A lone tryptophan stands out in a binding site otherwise rich in aspartate and glutamate. It lies on a strand of the target, immunity protein 51 of a polymorphic toxin system from Aeromicrobium, and the binder is an antibody Fv. Every structure and binding effect described here is predicted by computation, and none is measured in a laboratory.

Target sequence: MTDAAPFRLWTGDDAPSLVLDCGGTPVDDLVLSRQTEPNGYFWEGVLTLLDPLLADSLELDSEADMFCAYGEISSLDRARVLLEPYVLEPERMASLLDRADAEGIDLDDLADPMPVGRPTLFSRLFRRHG

Starting antibody: VH: QVQLVQSGAEVKKPGSSVKVSCKASGYPSGPSTTHWVRQAPGQGLEWMGWIRIYIDNTQYNEKFKGRVTITADKSTSTAYMELSSLRSEDTAVYYCARSHRRRRYWGQGTTVTVSS VL: DIQMTQSPSSLSASVGDRVTITCKASQNIFKLVAWYQQKPGKAPKSLISSAKRLQSGVPSRFSGSGSGTDFTLTISSLQPEDFATYFCQQYGSKFTTFGQGTKVEIK

Here is the predicted structure of the unmutated complex.
């Protein structure tokens, strides 16, 4: 078991996992001010927006008060490193929220499984700037 | 396939304790949350608390704090809820529930009857 | 704690009626509301999550709406199997709470 604040990386059991307890992060007030809640589903969306292939390689199993992902330890550590600045740095998160708004992305829904044969969400995720 | 299977019905006397089990299958081992909810006859659903099995972290509804203890056994993927100092008002069906990949699953329920 | 106030507590309806059930949260819970159907002697069955997201295997006559504090479950054309008790639940905090339930009875 490895504690990598603000995350916990759990490596000693059958399924390695990465956990972030929601609430009490430096970016919470910013996210709330944008009419969005920084819940576990939101953080799944953040990961998916930042690196959709990495997100797809993990089993995302969050709850309202906890981000949780299962997968290979190296992939989980990559996710931790990728997410950490957005948990800690309001200006980085503000830029991401601006991008999500500009692209019409609801971060709470972005990681929710898509029906088979629906390509549009994935296609939109790979569009860079305008 | 995800499932939650609970222990069988119990008849208890006032002042005793009851411990209900909830075995999960089809879920990964890890920090997932198991909730306990009860329903008295003809009444609504009342949340009692939850446990995150892997990290032994719990939260309780203030109404039950001091009488409820929620525990888990990771090796059997089983959560437990123990309610002490039973009274007739504790007669209810007790449920466990979990989310998995944004879907919510319930155990079949355990009827606890508290009577003299 | 976040209180969920559900109304009505009961209603009588006929097959084919449009049924509307509401829940009001005591504070903003964004869209973190679930709706459940429960028949006597059975565990609750999930209908809706995230205020509007229909669960797998649930008929399209069920729909959810709302955000913030006011939420609605609608059954567009009531069927015989829909006579049951319905509950809302907020899950937007560490503590979850349920509405008191709405019993839908045959008229």
């Amino acid at each position: 078991m490895t504690d990598a604040a603000p995350f916990r990386l759990w490596t000693g059991d059958d399924a390695p996992s990465l956990v972030l307890d929601c609430g009490g992060t430096p970016v919470d007030d910013l996210v709330l001010s944008r009419q969005t809640e920084p819940n576990g589903y939101f953080w799944e969306g953040v990961l998916t927006l930042l690196d959709p292939l990495l997100a797809d390689s993990l089993e995302l199993d969050s709850e309202a008060d906890m981000f949780c992902a299962y997968g290979e330890i190296s992939s989980l550590d990559r996710a931790r490193v990728l997410l950490e600045p957005y948990v800690l740095e309001p200006e980085r998160m503000a830029s991401l929220l601006d991008r999500a708004d500009a692209e019409g992305i609801d971060l709470d829904d972005l990681a929710d499984p898509m029906p088979v044969g629906r390509p549009t969400l994935f296609s939109r995720l790979f569009r860079r700037h305008g | 396939q995800v499932q939650l299977v609970q222990s069988g019905a119990e008849v208890k006397k006032p002042g005793s304790s009851v411990k209900v089990s909830c075995k999960a299958s089809g879920y990964p081992s890890g920090p997932s949350t198991t909730h306990w909810v009860r329903q008295a006859p003809g009444q609504g659903l009342e949340w009692m608390g939850w446990i995150r099995i892997y990290i032994d972290n719990t939260q309780y509804n203030e109404k039950f704090k001091g009488r409820v203890t929620i525990t888990a056994d990771k090796s059997t993927s089983t959560a437990y809820m123990e309610l002490s100092s039973l009274r007739s008002e504790d007669t209810a069906v007790y449920y466990c529930a979990r989310s998995h990949r944004r879907r919510r699953y319930w155990g079949q329920g355990t009827t606890v009857t508290v009577s003299s | 704690d976040i209180q969920m106030t559900q109304s009505p507590s009961s209603l009588s309806a006929s097959v084919g009626d449009r049924v509307t059930i509401t829940c009001k949260a005591s504070q903003n819970i964004f869209k973190l509301v679930a709706w459940y159907q429960q028949k006597p002697g059975k565990a609750p069955k999930s209908l809706i999550s995230s205020a509007k997201r229909l669960q797998s295997g649930v008929p399209s006559r069920f729909s959810g709406s709302g955000s913030g504090t006011d939420f609605t479950l609608t059954i567009s054309s009531l069927q015989p199997e829909d006579f049951a008790t319905y509950f809302c639940q907020q899950y937007g905090s560490k503590f979850t709470t349920f509405g008191q339930g709405t019993k839908v009875e045959i008229k």

Antibody residues are marked heavy or light and numbered sequentially along each chain. Each round makes substitutions in the incumbent, the best design so far, and is judged against it.

Round 1 combines heavy T33I in CDR-H1 with heavy R52P and Y54V in CDR-H2. The threonine hydrogen-bonds to target E63, the arginine forms a salt bridge with target D65 and rests on M66, and the tyrosine meets target W10 and D13. Predicted affinity is far lower, and the incumbent stays. The model finds no reliable pose. Removing polar partners for the target's acids is a plausible cause, but no one substitution can be blamed.

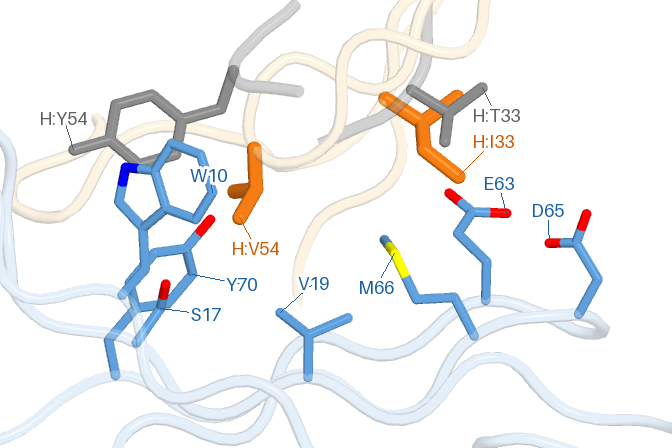
Heavy Y54V and T33I, with old side chains in gray, new ones in orange, and target residues including W10, E63 and D65 in blue. Dashes in these pictures mark polar contacts in a single prediction; the text follows the consensus of the predictions, so the two can differ.

Round 2 tries heavy S29T in CDR-H1, where serine only grazes target D14, A15 and Y70. Predicted affinity is essentially unchanged, so serine stays. Threonine finds no lasting contact, which suggests its extra methyl group has little to offer.

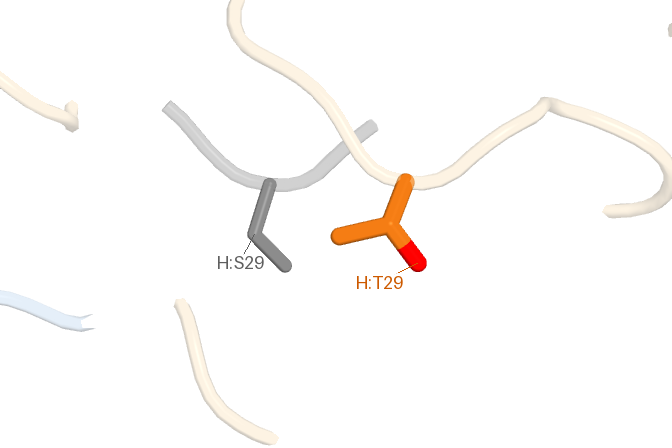
Heavy S29T, with no target residue near enough to draw.

Round 3 makes heavy R52W alone, replacing the arginine that engages target D65 and M66. This is predicted to impair binding severely and is dropped. No dependable pose emerges. Tryptophan cannot form a salt bridge, and its bulk may fit poorly among the acids.

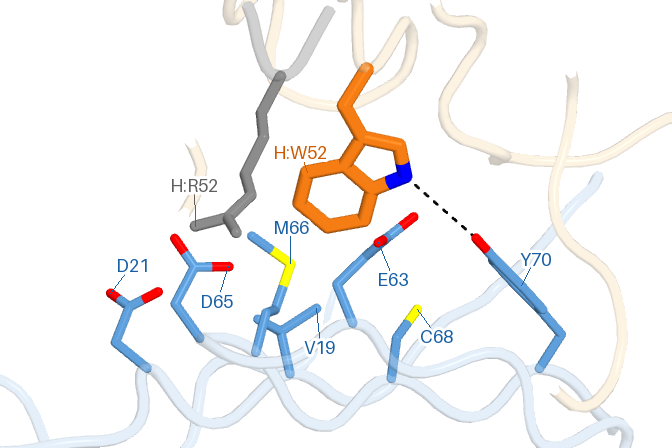
Heavy R52W near target D21, E63, D65 and M66.

In round 4, heavy S29M lengthens the side chain that skims target D14, A15 and Y70. The substitution is predicted to be harmless, but brings no gain and is not kept. Methionine merely brushes target A15, so it probably buries little surface.

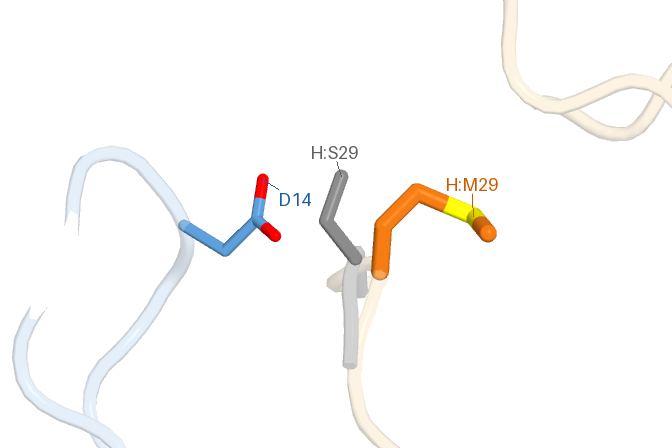
Heavy S29M beside target D14.

Round 5 joins heavy P28V, S32W and Y54W. The proline lies against target Y70, the serine scarcely reaches target E63 and Y70, and the tyrosine contacts target W10 and D13. By the model, this design is less likely to bind, and it is set aside. Valine loses hold of the target, heavy W32 only grazes target D61, and heavy W54 moves to target A15 and Y70. Heavy P31 also loses some packing, so the substitutions may together unseat these loops.

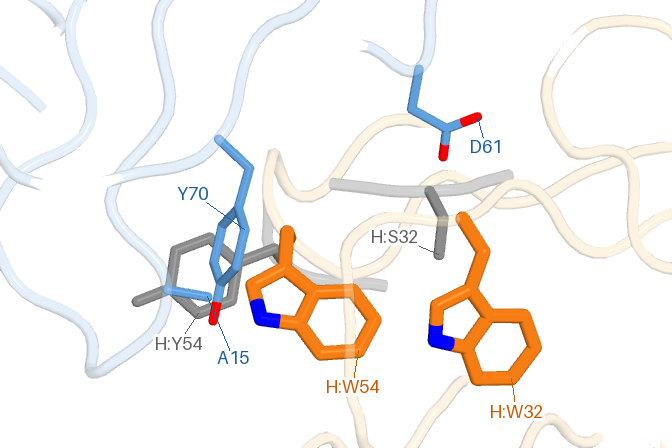
Heavy Y54W and S32W with target A15, D61 and Y70.

Round 6 tests light R53W in CDR-L2, where arginine forms salt bridges with target D109 and D112. Predicted affinity holds about level, and the incumbent remains. Tryptophan lies against both aspartates and hydrogen-bonds to target D109, which may offset the lost charge.

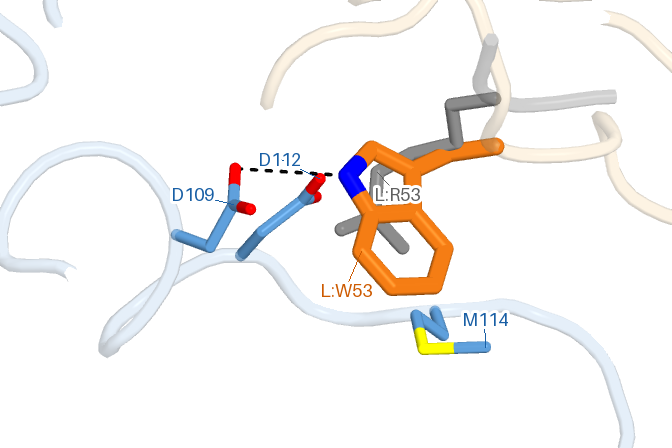
Light R53W with target D109, D112 and M114.

Round 7 makes heavy R52Y, again at the arginine paired with target D65 and touching M66. Predicted affinity decreases sharply, and arginine stays. The complex cannot be placed with confidence. Together with round 3, this suggests that a neutral ring, even one bearing a hydroxyl, cannot replace a flexible positive side chain here.

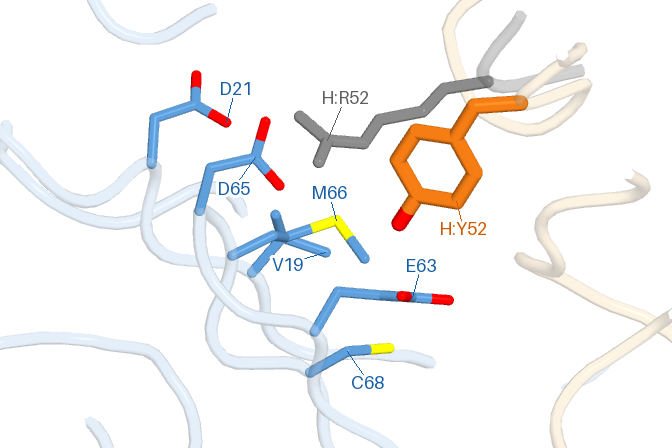
Heavy R52Y near target D21, E63, D65 and M66.

Round 8 brings light R53H to the partner of target D109 and D112. The design is about as likely to bind, by the model, and is not adopted. Histidine leaves the aspartates and leans on target M114. Since both replacements are tolerated, the salt bridges at this position probably contribute little.

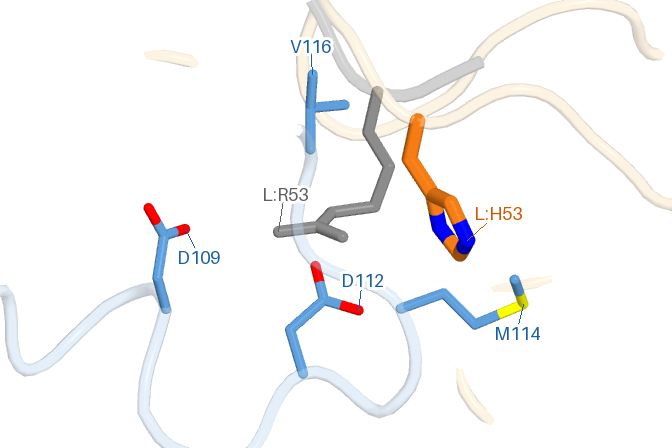
Light R53H with target D109, D112, M114 and V116.

Round 9 combines heavy S32D with light F30Y and G92A. The serine lightly touches target E63 and Y70, the phenylalanine nestles against target L32, Q35, T36 and E37, and the glycine skims target E37 and A64. The set is predicted to be very harmful and is discarded. With no trustworthy pose, the cause is uncertain, though a new carboxylate near target E63 could be repelled.

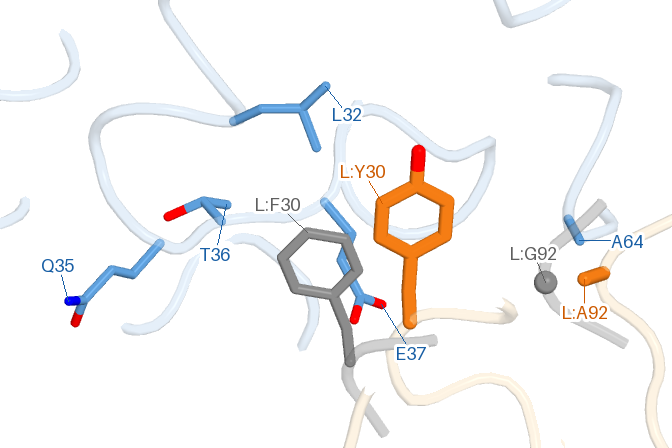
Light F30Y and G92A with target L32, Q35, T36, E37 and A64.

Round 10 makes light F30W in CDR-L1, at the ring lying on target L32, Q35, T36 and E37. Predicted affinity increases, and this design becomes the incumbent. Tryptophan keeps the same neighbors, and its larger ring probably covers them more fully. Elsewhere, heavy R101 gains a salt bridge with target E59.

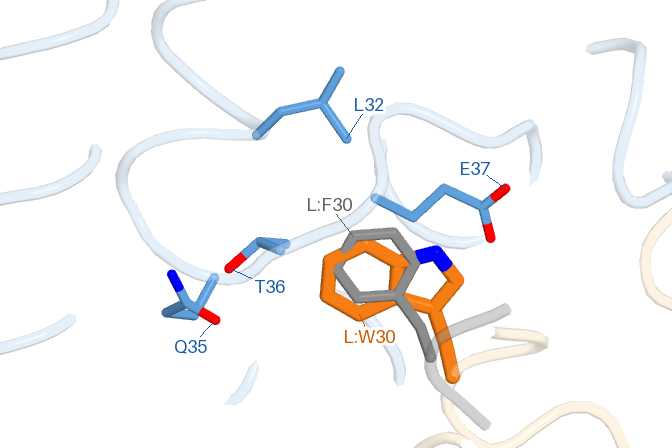
Light F30W against target L32, Q35, T36 and E37.

Round 11 tries light K31N next door. In the starting complex, this lysine forms salt bridges with target D106 and D109 and lies along D108. The substitution is predicted to impair binding greatly, so lysine is retained. No reliable pose results. A short, neutral amide is presumably a poor match for this cluster of acids.

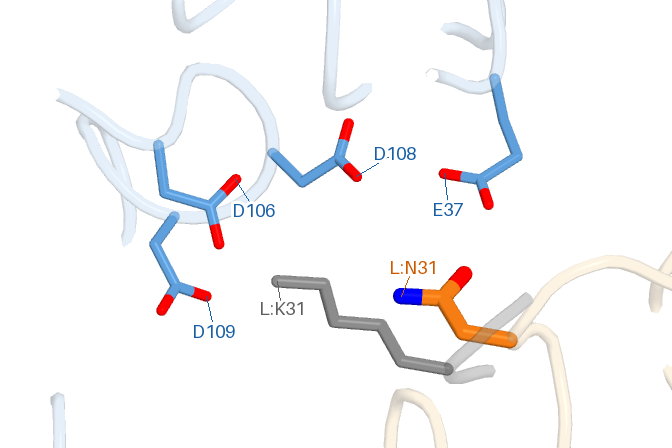
Light K31N with target E37, D106, D108 and D109.

Round 12 makes heavy P31H in CDR-H1, where the incumbent's proline rests only on target Y70. This is predicted to improve binding and is carried forward. Histidine contacts target W10, V19, M66, C68 and Y70 and hydrogen-bonds to S17. A flat ring with polar nitrogens seems well suited to a largely hydrophobic sheet surface that includes a serine.

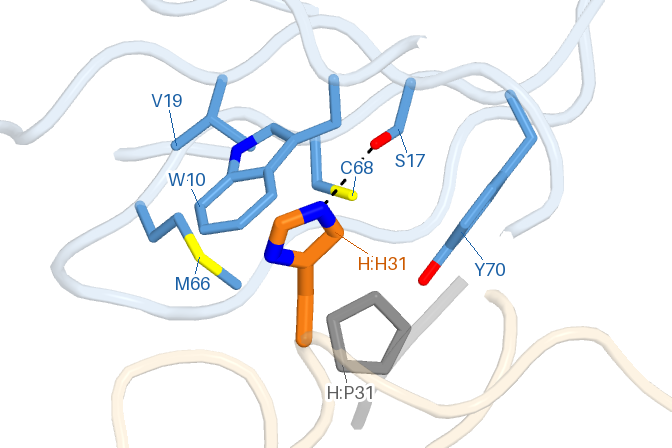
Heavy P31H with target W10, S17, V19, M66, C68 and Y70.

Round 13 tests heavy S32H, at a serine in faint contact with target D61 and E63. Predicted affinity is lower, and the incumbent stands. Histidine hydrogen-bonds to the backbone of target D61 and presses on D61, E63 and M66. Meanwhile, heavy R52 gives up target E63, D65 and M66 for a salt bridge with D21. That rearrangement may cost more than the new contacts return.

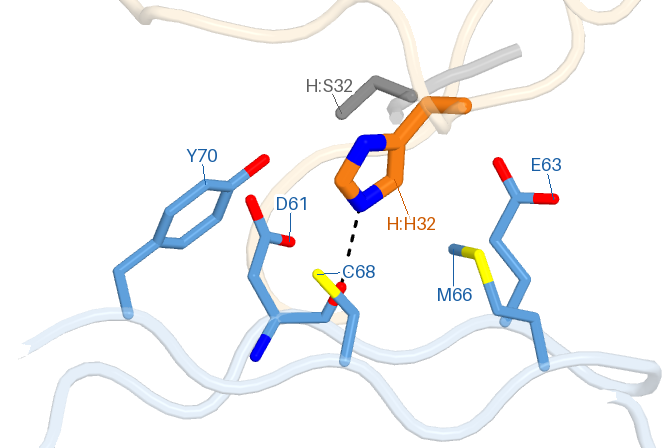
Heavy S32H with target D61, E63, M66, C68 and Y70.

Round 14 combines heavy R52N with heavy R102I and R103H in CDR-H3. Heavy R52 bridges target E63 and D65. Heavy R102 pairs with target E44, lies on Y41 and D112, and hydrogen-bonds to the D108 backbone, while heavy R103 has no stable partner. By the model, the design is far less likely to bind, and it is rejected. The pose shifts, asparagine hydrogen-bonds to target Y70, and neither new CDR-H3 residue holds a contact. Lost charge pairing is a likely cause, though the individual effects cannot be separated.

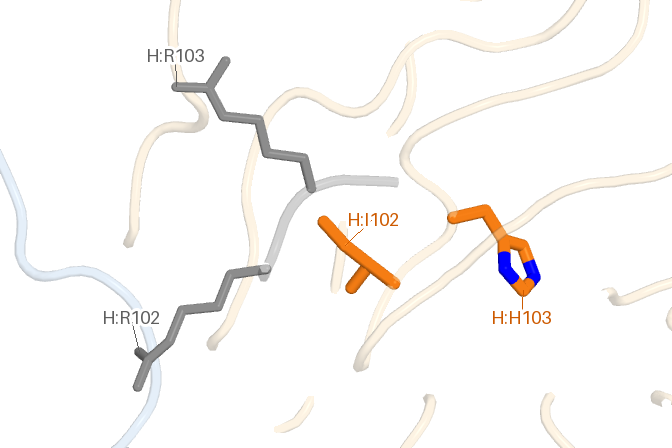
Heavy R102I and R103H, with no target residue near enough to draw.

Round 15 joins heavy S32H, heavy R101N and light L32D. The serine grazes target D61 and E63, the arginine rests on target E59 and bonds through its backbone to D61, and the leucine lies against target Y41. Predicted affinity is higher, and all three enter the incumbent. Histidine makes its round 13 contacts and adds target C68, asparagine keeps the backbone bond, and aspartate sits close to the like-charged target E37. Heavy R52 again turns to target D21, now near the positive target R8. These contacts do not readily explain the gain. Since heavy S32H alone is predicted to be harmful, one or both companions evidently matter.

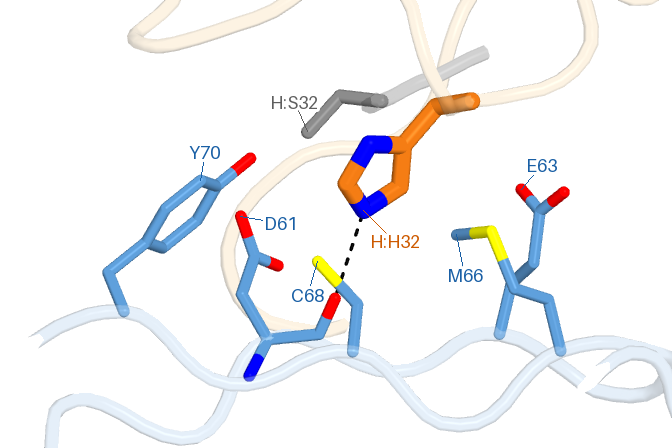
Heavy S32H among target D61, E63, M66, C68 and Y70.

Round 16 combines heavy P28L, heavy Y54W and light D32Y. The proline contacts target Y70, the tyrosine contacts target W10, and the aspartate neighbors target E37. Predicted affinity decreases steeply, leaving the incumbent in place. Light Y32 hydrogen-bonds to target N39 and D108 and meets Y41, but heavy L28 has no lasting contact, and heavy W54 leaves target W10 for D14. As in round 5, losing the original packing at heavy 28 and 54 may outweigh any gains.

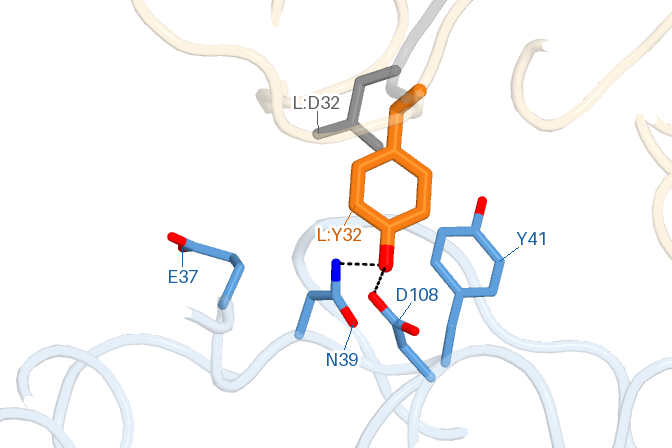
Light D32Y with target E37, N39, Y41 and D108.

The best design overall comes from round 15 and carries heavy P31H, S32H and R101N with light F30W and L32D. Its predicted affinity is far higher than that of the starting antibody, and its interface is modelled with confidence.

Final antibody: VH: QVQLVQSGAEVKKPGSSVKVSCKASGYPSGHHTTHWVRQAPGQGLEWMGWIRIYIDNTQYNEKFKGRVTITADKSTSTAYMELSSLRSEDTAVYYCARSHNRRRYWGQGTTVTVSS VL: DIQMTQSPSSLSASVGDRVTITCKASQNIWKDVAWYQQKPGKAPKSLISSAKRLQSGVPSRFSGSGSGTDFTLTISSLQPEDFATYFCQQYGSKFTTFGQGTKVEIK

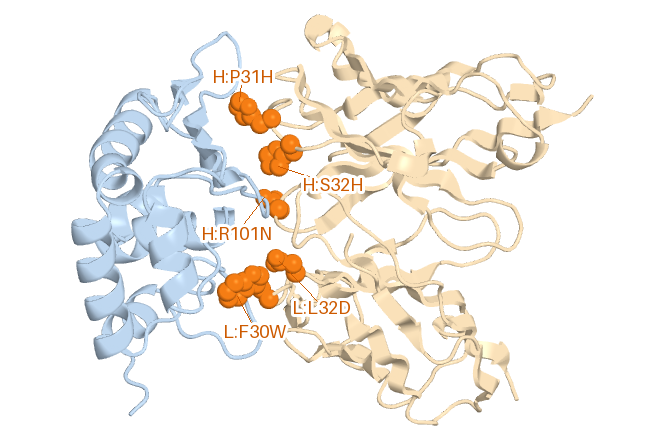
The whole final complex, with the target in pale blue, the antibody in pale orange, and side chains that differ from the start as orange spheres.

Against this target, the predictions favor well-placed rings and selected positive charges. The individually supported gains are tryptophan at light 30, over target L32 and Q35 to E37, and histidine at heavy 31, on the sheet around target W10, S17 and M66. Arginine at heavy 52 and lysine at light 31 are the charges most clearly worth keeping, whereas light 53 tolerates losing its charge and heavy 29 is indifferent to the replacements tried.

With less certainty, because they change only in groups, the predictions also favor arginine at heavy 102 facing target E44 and D112, threonine at heavy 33 bonded to target E63, proline at heavy 28 on target Y70, and tyrosine at heavy 54 on target W10. Heavy H32, heavy N101 and light D32 are best treated as a set. The changes to avoid, by the model, are aromatic replacements at heavy 52, a short neutral side chain at light 31, histidine at heavy 32 on its own, and replacing heavy 28 and 54 together.